The target is a bacterial endonuclease domain-containing protein.

Target sequence: MDKITRDKARELRHHPTPQERKLWQYLRGRRLGGFRFRRQHPVGPYILDFYCCERRLAVELDSSQHSFPEHGERDSDRSQTLQAEGIRVLRFWNLDIDRRLQVVAEEIFRALEEV

Starting antibody Fv, with its heavy (H:) and light (L:) chains each numbered sequentially: VH: QVQLTESGPGLVAPSQSLSITCTVSGFSLTENAIHWVRQPPGKGLEWLVVIEDDDDIFYNSALKSRLSISKDNSKSQVFLKMNSLQTDDTAMYYCARESADFYWGQGTTLTVSS VL: DIELTQSPATLSVTPGDSVSLSCRASQSIAFFLHWYQQKSHESPRLLIKYTSRTVSGIPSRFSGSGSGTDFTLSINSVETEDFGMYFCQQNLAGEYTFGGGTKLEIK

A model of the two together, with the target as the first chain:
Amino acid sequence: MDKITRDKARELRHHPTPQERKLWQYLRGRRLGGFRFRRQHPVGPYILDFYCCERRLAVELDSSQHSFPEHGERDSDRSQTLQAEGIRVLRFWNLDIDRRLQVVAEEIFRALEEV
Amino acid sequence: QVQLTESGPGLVAPSQSLSITCTVSGFSLTENAIHWVRQPPGKGLEWLVVIEDDDDIFYNSALKSRLSISKDNSKSQVFLKMNSLQTDDTAMYYCARESADFYWGQGTTLTVSS
Amino acid sequence: DIELTQSPATLSVTPGDSVSLSCRASQSIAFFLHWYQQKSHESPRLLIKYTSRTVSGIPSRFSGSGSGTDFTLSINSVETEDFGMYFCQQNLAGEYTFGGGTKLEIK
């Protein structure tokens, strides 16, 4: 992990989105299943919104805007990098956090319970 | 072996301050949250405060003005302070570790009496 | 603040009876509801976590159900070792709260 990525992760932790703040209240302090999450966790050139090392599970929050073609290619490279590290990724829209946070939490919990 | 041990003054006069210590072993305070919970005689449990592994602190809002919590990771100790004690603060005080379950200490009795 | 209301306050039963203990939250706590047993002069012991999840070392006669605001702890065929206090607890959002408790006592 390079210095630029570490510095960016540190900066992002200081400026969470409203949806990141909402989800963090469910994840912090081992509240969800006793599992420890880290915010803005760097992996190679990428920064994961939330990461549980114990289960190699990342949770990512995306805006409700649609992806552009270049974002699609970048997302494929990101997915391959994370797969090479053995990291599972759950993705949710920010709208999911705003409207159905309980369901999001249940889905994350079930993923944490899987081997 | 996971263990939490509370120690405190036992008896304190009204208007004084409580200072109690939770000493832990078998786990790290840099990776675990510690809660304080009290139980008045013959009554239920009341959550007081948590200090999380990343040092974030969350207080029971009804008691926030009288509580403070701190920890010393190198000594494996968590410290609870409560100001302006009254007789209804008489209780058993527990510390507990939250993980996949809630590991409780044995508790320490505080009596507030003149 | 999320308040938890337990009912009944006291439940008198004979060993072998099956019982249900209620916990109601003042607002939705999703599935973030846990049940504890406390015997005299002992620390609480976790029985059920996250509404219905089992805890290692707890007898299978204990089970939990519910969601949102209404939760139930069930004990099938009460044994003499089960008498004591039972508390529900929620860990959603910043503040943790406990119910007032239900005393399970021998009739």
């Amino acid at each position: 992990m390079d210095k630029i990525t570490r510095d960016k992760a540190r900066e992002l932790r200081h400026h969470p989105t409203p949806q990141e703040r909402k989800l963090w209240q469910y994840l912090r302090g081992r509240r969800l299943g006793g599992f420890r999450f880290r915010r803005q966790h760097p992996v190679g050139p990428y920064i994961l919104d939330f990461y549980c090392c114990e289960r190699r599970l990342a949770v990512e929050l995306d805006s409700s805007q649609h992806s552009f073609p270049e974002h699609g290619e970048r997302d494929s490279d990101r997915s391959q990098t994370l797969q090479a590290e053995g990291i599972r990724v759950l993705r949710f829209w920010n709208l999911d956090i705003d409207r159905r946070l309980q369901v999001v939490a249940e889905e994350i919990f079930r993923a944490l319970e899987e081997v | 072996q996971v263990q939490l041990t509370e120690s405190g003054p036992g008896l304190v006069a009204p208007s004084q301050s409580l200072s109690i210590t939770c000493t832990v072993s078998g786990f790290s305070l840099t990776e675990n949250a510690i809660h304080w919970v009290r139980q008045p005689p013959g009554k239920g449990l009341e959550w007081l405060v948590v200090i999380e592994d990343d040092d974030d602190i969350f207080y029971n809002s009804a008691l926030k003005s009288r509580l403070s919590i701190s920890k010393d990771n190198s000594k494996s100790q968590v410290f609870l302070k409560m100001n302006s004690l009254q007789t209804d603060d008489t209780a058993m005080y527990y510390c507990a570790r939250e993980s996949a379950d809630f590991y409780w200490g044995q508790g320490t009795t505080l009596t507030v009496s003149s | 603040d999320i308040e938890l209301t337990q009912s009944p306050a006291t439940l008198s039963v004979t060993p072998g009876d099956s019982v249900s203990l209620s916990c109601r939250a003042s607002q939705s706590i999703a599935f973030f509801l846990h049940w504890y047993q406390q015997k005299s002069h002992e620390s609480p012991r976790l029985l059920i976590k996250y509404t219905s999840r089992t805890v290692s070392g707890i007898p299978s006669r204990f089970s939990g159900s519910g969601s949102g605001t209404d939760f139930t702890l069930s004990i099938n065929s009460v044994e003499t070792e089960d008498f004591g206090m039972y508390f529900c607890q929620q860990n959603l959002a910043g503040e943790y709260t406990f119910g007032g408790g239900t005393k399970l006592e021998i009739k």

Every structure and outcome here is an in silico prediction, drawn from a model's assessment of the interface rather than from measurement.

## Variant 1: H:S99A

Does it matter if H:S99A removes a hydroxyl from the antibody's CDR-H3 loop?

Result: Predicted binding is about the same. H:Ser99 only grazes target Arg30 and Gly34, and alanine grazes Gly34 alone, so the hydroxyl seems to contribute little. A hydrogen bond from the L:Gly94 backbone to target Arg31 also disappears. The starting design remains the running best.

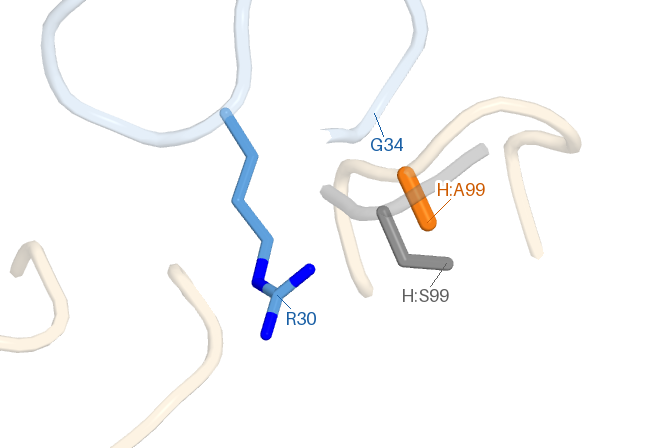
H:S99A near target Arg30 and Gly34, with the old side chain in gray, the new one in orange and target residues in blue. These views use one predicted model apiece and draw its polar contacts as dashes; some don't hold up in repeat predictions, and the text doesn't count them.

## Variant 2: L:Y96K

What happens when L:Y96K trades an aromatic ring in CDR-L3 for a positive charge?

Result: The variant ranks lower and is dropped. L:Tyr96 rests against target Arg31, whereas lysine brings a like charge close to it. L:Asn91 also loses its hydrogen bonds with that arginine, suggesting that repulsion unsettles the neighborhood.

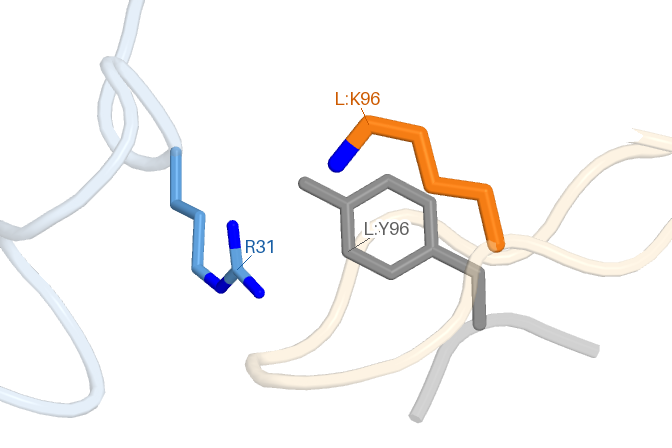
L:Y96K beside target Arg31.

## Variant 3: L:F31H

In CDR-L1, how does the smaller, more polar ring of L:F31H fare?

Result: Predicted affinity falls sharply, so phenylalanine stays. L:Phe31 nestles against target Leu32, Ala105, Glu106 and Phe109, while histidine only brushes Glu106. Nearby, L:Phe32 loses its packing with target Tyr26, although L:Leu92 gains contact with target Gln102. Histidine is probably a poor match for this largely hydrophobic patch.

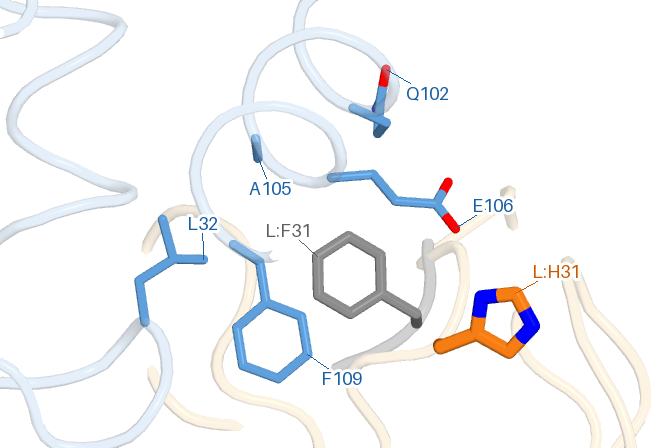
L:F31H with target Leu32, Gln102, Ala105, Glu106 and Phe109.

## Variant 4: L:L92Y

What does a larger side chain with a hydroxyl, L:L92Y, do in CDR-L3?

Result: This variant is predicted to bind more weakly and is set aside. Like leucine, tyrosine lies against target Tyr26. It also hydrogen-bonds to that residue, and its backbone bonds to target Arg31. These contacts do not explain the decline, a reminder that added hydrogen bonds need not improve a design.

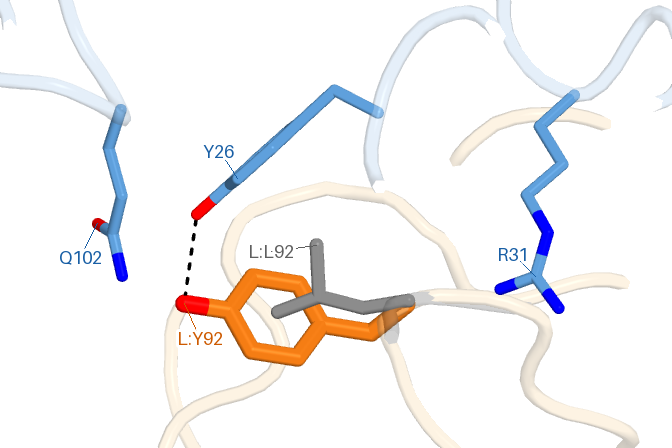
L:L92Y with target Tyr26, Arg31 and Gln102.

## Variant 5: L:F32S

How does the design respond when L:F32S replaces a CDR-L1 ring with a small polar group?

Result: It underperforms badly in silico and is discarded. L:Phe32 sits against target Tyr26, Leu32 and Ala105. With serine, the model cannot place the binder reliably, so the new contacts are unknown. Losing the ring's hydrophobic packing is a plausible cause.

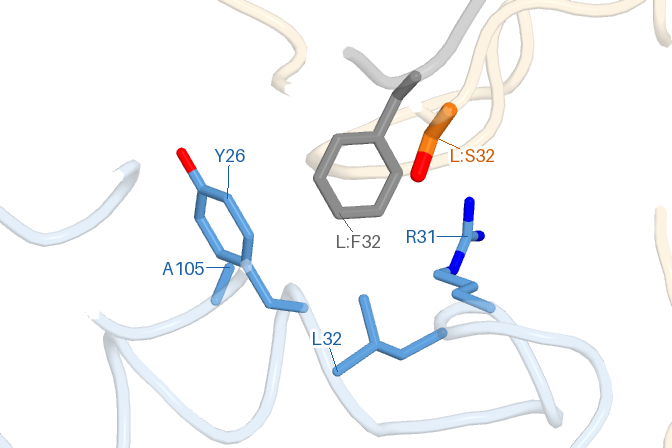
L:F32S with target Tyr26, Arg31, Leu32 and Ala105.

## Variant 6: H:N32Y

Over in CDR-H1, what comes of exchanging an amide for an aromatic ring with H:N32Y?

Result: Predicted binding is stronger, and this becomes the running best. H:Asn32 hardly reaches target Arg30, but tyrosine settles against it. A broad ring is a good partner for arginine's long chain and flat charged tip, which likely explains the gain. The L:Gly94 backbone bond to target Arg31 is lost along the way.

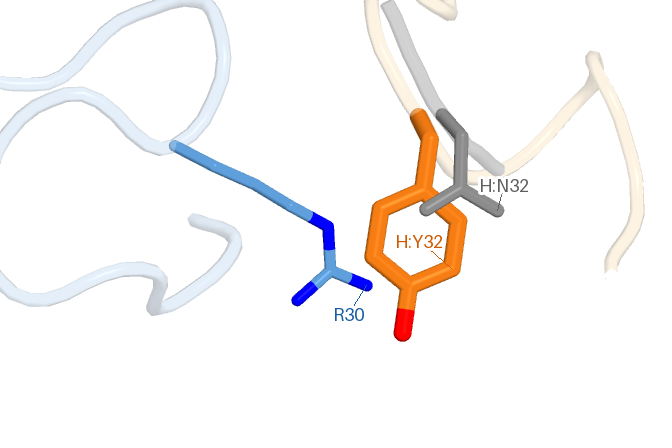
H:N32Y beside target Arg30.

## Variant 7: L:Y96E

With H:Tyr32 in place, what is the effect of a negative charge from L:Y96E?

Result: The ranking hardly moves, and tyrosine is kept. In the running best, L:Tyr96 both leans on target Arg31 and hydrogen-bonds to it. Glutamate offers a salt bridge instead, while a bond from the L:Leu92 backbone to the same arginine disappears. Given the earlier lysine result, this site appears to accept a ring or an acid more readily than a positive charge.

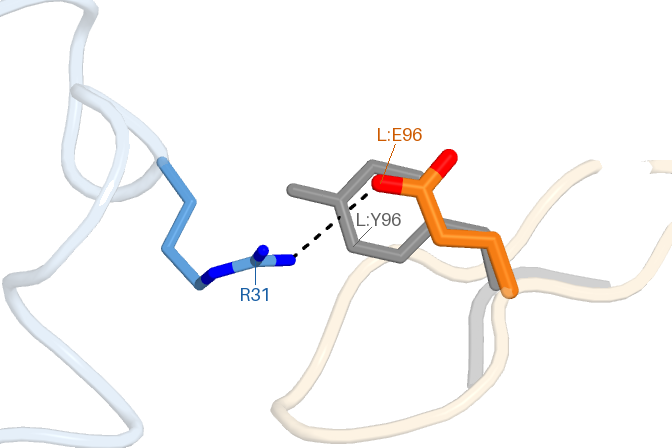
L:Y96E beside target Arg31.

## Variant 8: L:N91E

How does glutamate do elsewhere in CDR-L3, as L:N91E?

Result: Predicted binding is much weaker, so the substitution is dropped. L:Asn91 holds target Arg31 through its own backbone and through a side-chain hydrogen bond to the arginine's backbone. Glutamate keeps only the former. Asparagine's amide can donate a hydrogen bond and a carboxylate cannot, which may matter more here than having the opposite charge to arginine.

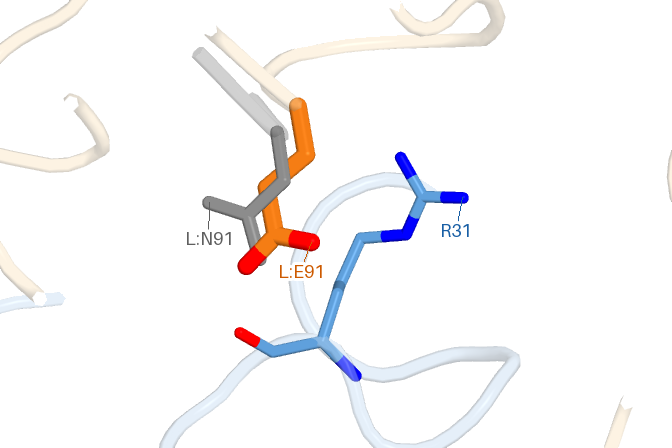
L:N91E beside target Arg31.

## Variant 9: H:F58Y

Does adding a hydroxyl to a CDR-H2 ring, H:F58Y, make a difference?

Result: Predicted affinity holds steady, leaving the running best unchanged. Either ring lies against target Arg28, and the hydroxyl finds no new partner on the target. The ring itself seems to do the work.

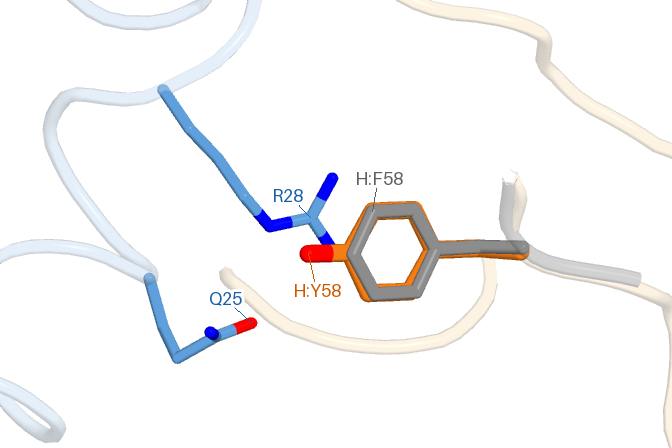
H:F58Y with target Gln25 and Arg28.

## Variant 10: L:R53F

What if L:R53F turns a charged CDR-L2 residue into a hydrophobic one?

Result: The variant ranks far lower, and arginine stays. L:Arg53 presses against target Phe109 and forms a salt bridge with target Glu113. Phenylalanine preserves only the packing. Other contacts go too: H:Glu52 with target Gly29, the H:Asp54 salt bridge to target Arg39, and the L:Leu92 backbone bond to target Arg31. The bridge to Glu113 may therefore help position the whole antibody.

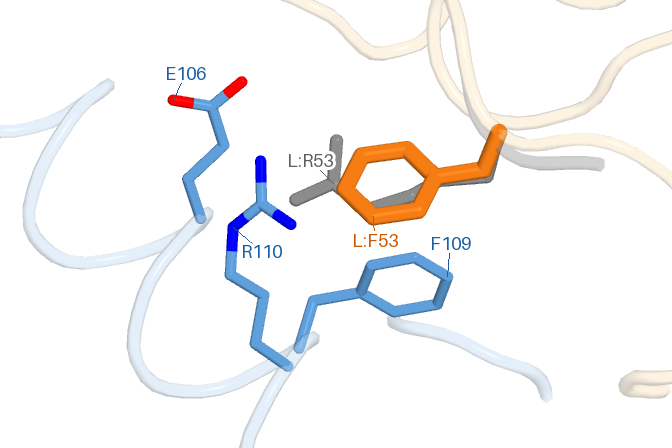
L:R53F with target Glu106, Phe109 and Arg110, the old binder overlaid on the new pose.

## Variant 11: H:E52T

Back in CDR-H2, what follows when H:E52T swaps an acid for a shorter, neutral residue?

Result: Predicted affinity falls, so glutamate is retained. In the running best, H:Glu52 lies along target Arg28 and Gly29 and forms salt bridges with target Arg28 and Arg31. Threonine makes no consistent contact, probably because it lacks both the reach and the charge.

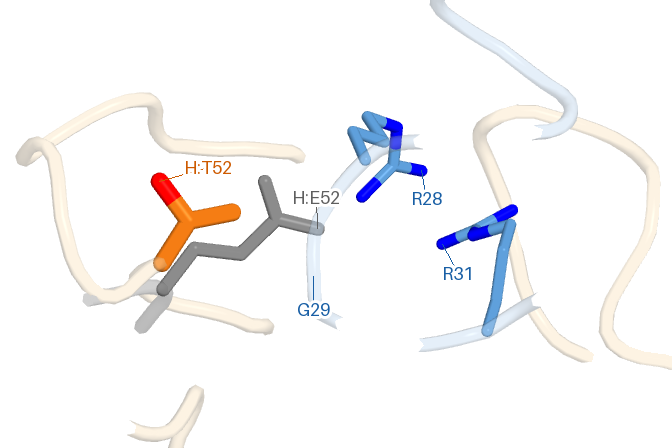
H:E52T with target Arg28, Gly29 and Arg31.

## Variant 12: L:N91I

How does a branched, nonpolar side chain fare in CDR-L3 with L:N91I?

Result: It underperforms in silico and is not kept. Isoleucine merely skims target Arg31, without asparagine's hydrogen bonds, and H:Glu52 loses its salt bridge to that arginine. Both replacements tried here give up the bond to the target backbone, which points to the amide as the useful feature.

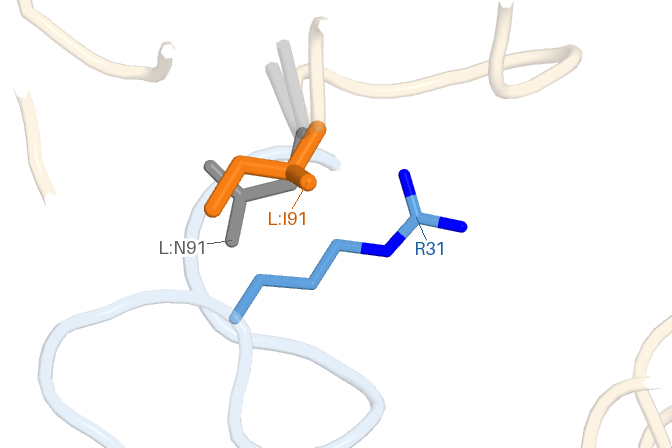
L:N91I beside target Arg31.

## Variant 13: H:A100G

What does removing a methyl group from CDR-H3, H:A100G, change?

Result: The variant ranks about level with the running best, which keeps its alanine. H:Ala100 lightly touches target Gly33 and Gly34. Glycine makes a backbone-to-backbone hydrogen bond with target Arg30, while H:Glu52 loses its packing against target Gly29. These changes may cancel, or both may be minor.

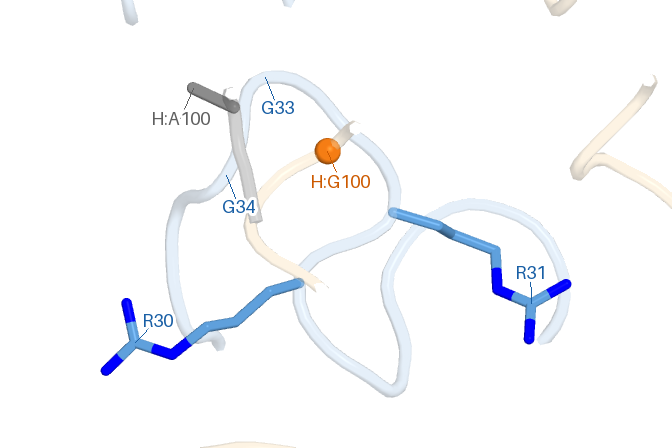
H:A100G with target Arg30, Arg31, Gly33 and Gly34, the old binder overlaid on the new pose.

## Variant 14: H:T30I

Does it matter if H:T30I makes CDR-H1 more hydrophobic?

Result: Predicted binding is essentially unchanged, and threonine stays. Both residues hydrogen-bond to target Arg36 through their backbone, which likely explains why the side chain matters little. L:Tyr96 loses its hydrogen bond to target Arg31 at no evident cost.

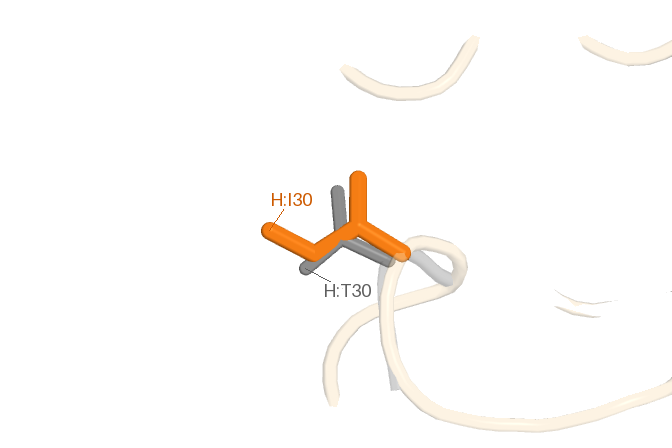
H:T30I, with no target residue close enough to be drawn.

## Variant 15: L:L92G

What happens when L:L92G removes a CDR-L3 side chain altogether?

Result: The variant is predicted to bind more tightly and becomes the running best. L:Leu92 rests on target Tyr26 and bonds through its backbone to target Arg31, whereas glycine only grazes Tyr26. The contacts at this position do not account for the gain. Since tyrosine ranks lower than leucine here, less bulk or more backbone freedom may help the loop settle.

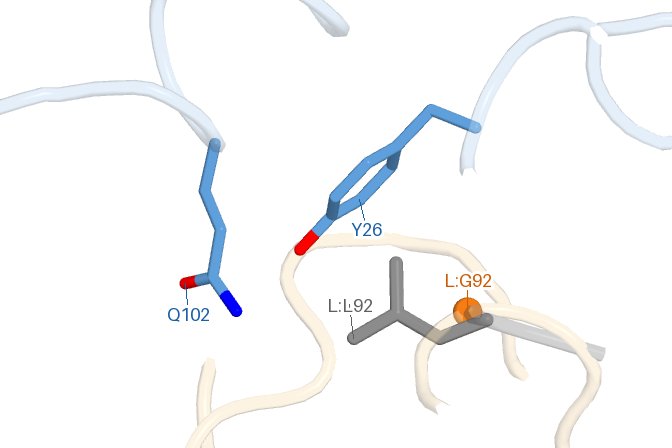
L:L92G with target Tyr26 and Gln102.

## Variant 16: H:S99A

How does H:S99A behave now that H:Tyr32 and L:Gly92 are present?

Result: Once again, predicted affinity barely shifts, and serine is kept. Serine brushes target Gly34, and alanine brushes both target Arg30 and Gly34. Neither seems to contribute much in either background.

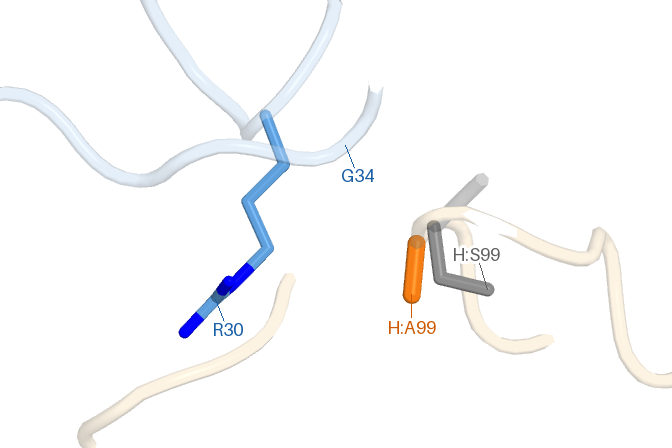
H:S99A near target Arg30 and Gly34.

## The final design

The overall best carries H:N32Y and L:L92G. It ranks far higher than the starting design, and its interface is modelled with confidence.

Final sequence: VH: QVQLTESGPGLVAPSQSLSITCTVSGFSLTEYAIHWVRQPPGKGLEWLVVIEDDDDIFYNSALKSRLSISKDNSKSQVFLKMNSLQTDDTAMYYCARESADFYWGQGTTLTVSS VL: DIELTQSPATLSVTPGDSVSLSCRASQSIAFFLHWYQQKSHESPRLLIKYTSRTVSGIPSRFSGSGSGTDFTLSINSVETEDFGMYFCQQNGAGEYTFGGGTKLEIK

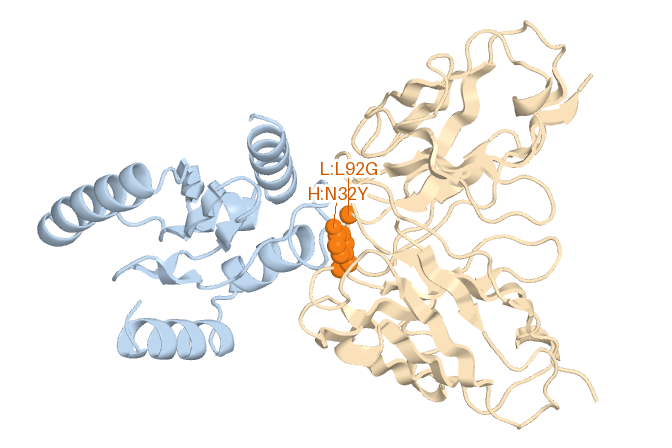
The whole final complex, with the target in pale blue, the binder in pale orange and the substitutions H:N32Y and L:L92G as orange spheres.

## What this target wants

The predictions favor aromatic rings against the largely hydrophobic patch formed by target Tyr26, Leu32, Ala105 and Phe109. L:Phe31 and L:Phe32 cover it, and L:Arg53 adds a salt bridge to target Glu113 at its edge. L:Tyr50 also contacts Phe109 and bonds to the target backbone, though no variant tests it.

Along the target's arginine-rich loop, they favor acids and rings. H:Glu52 pairs with target Arg28, while the untested H:Asp53 and H:Asp54 pair with target Arg36 and Arg39. H:Tyr32 lies against target Arg30, and either phenylalanine or tyrosine at H:58 suits target Arg28. Target Arg31 accepts tyrosine or glutamate at L:96, but its backbone appears to need the amide of L:Asn91. Next door, at L:92, glycine is preferred, while H:30, H:99 and H:100 tolerate the modest changes tried.

The predictions argue against smaller, polar residues at L:31 and L:32, a positive charge at L:96, and bulk at L:92. They also disfavor giving up the amide at L:91 or the salt bridges at L:53 and H:52.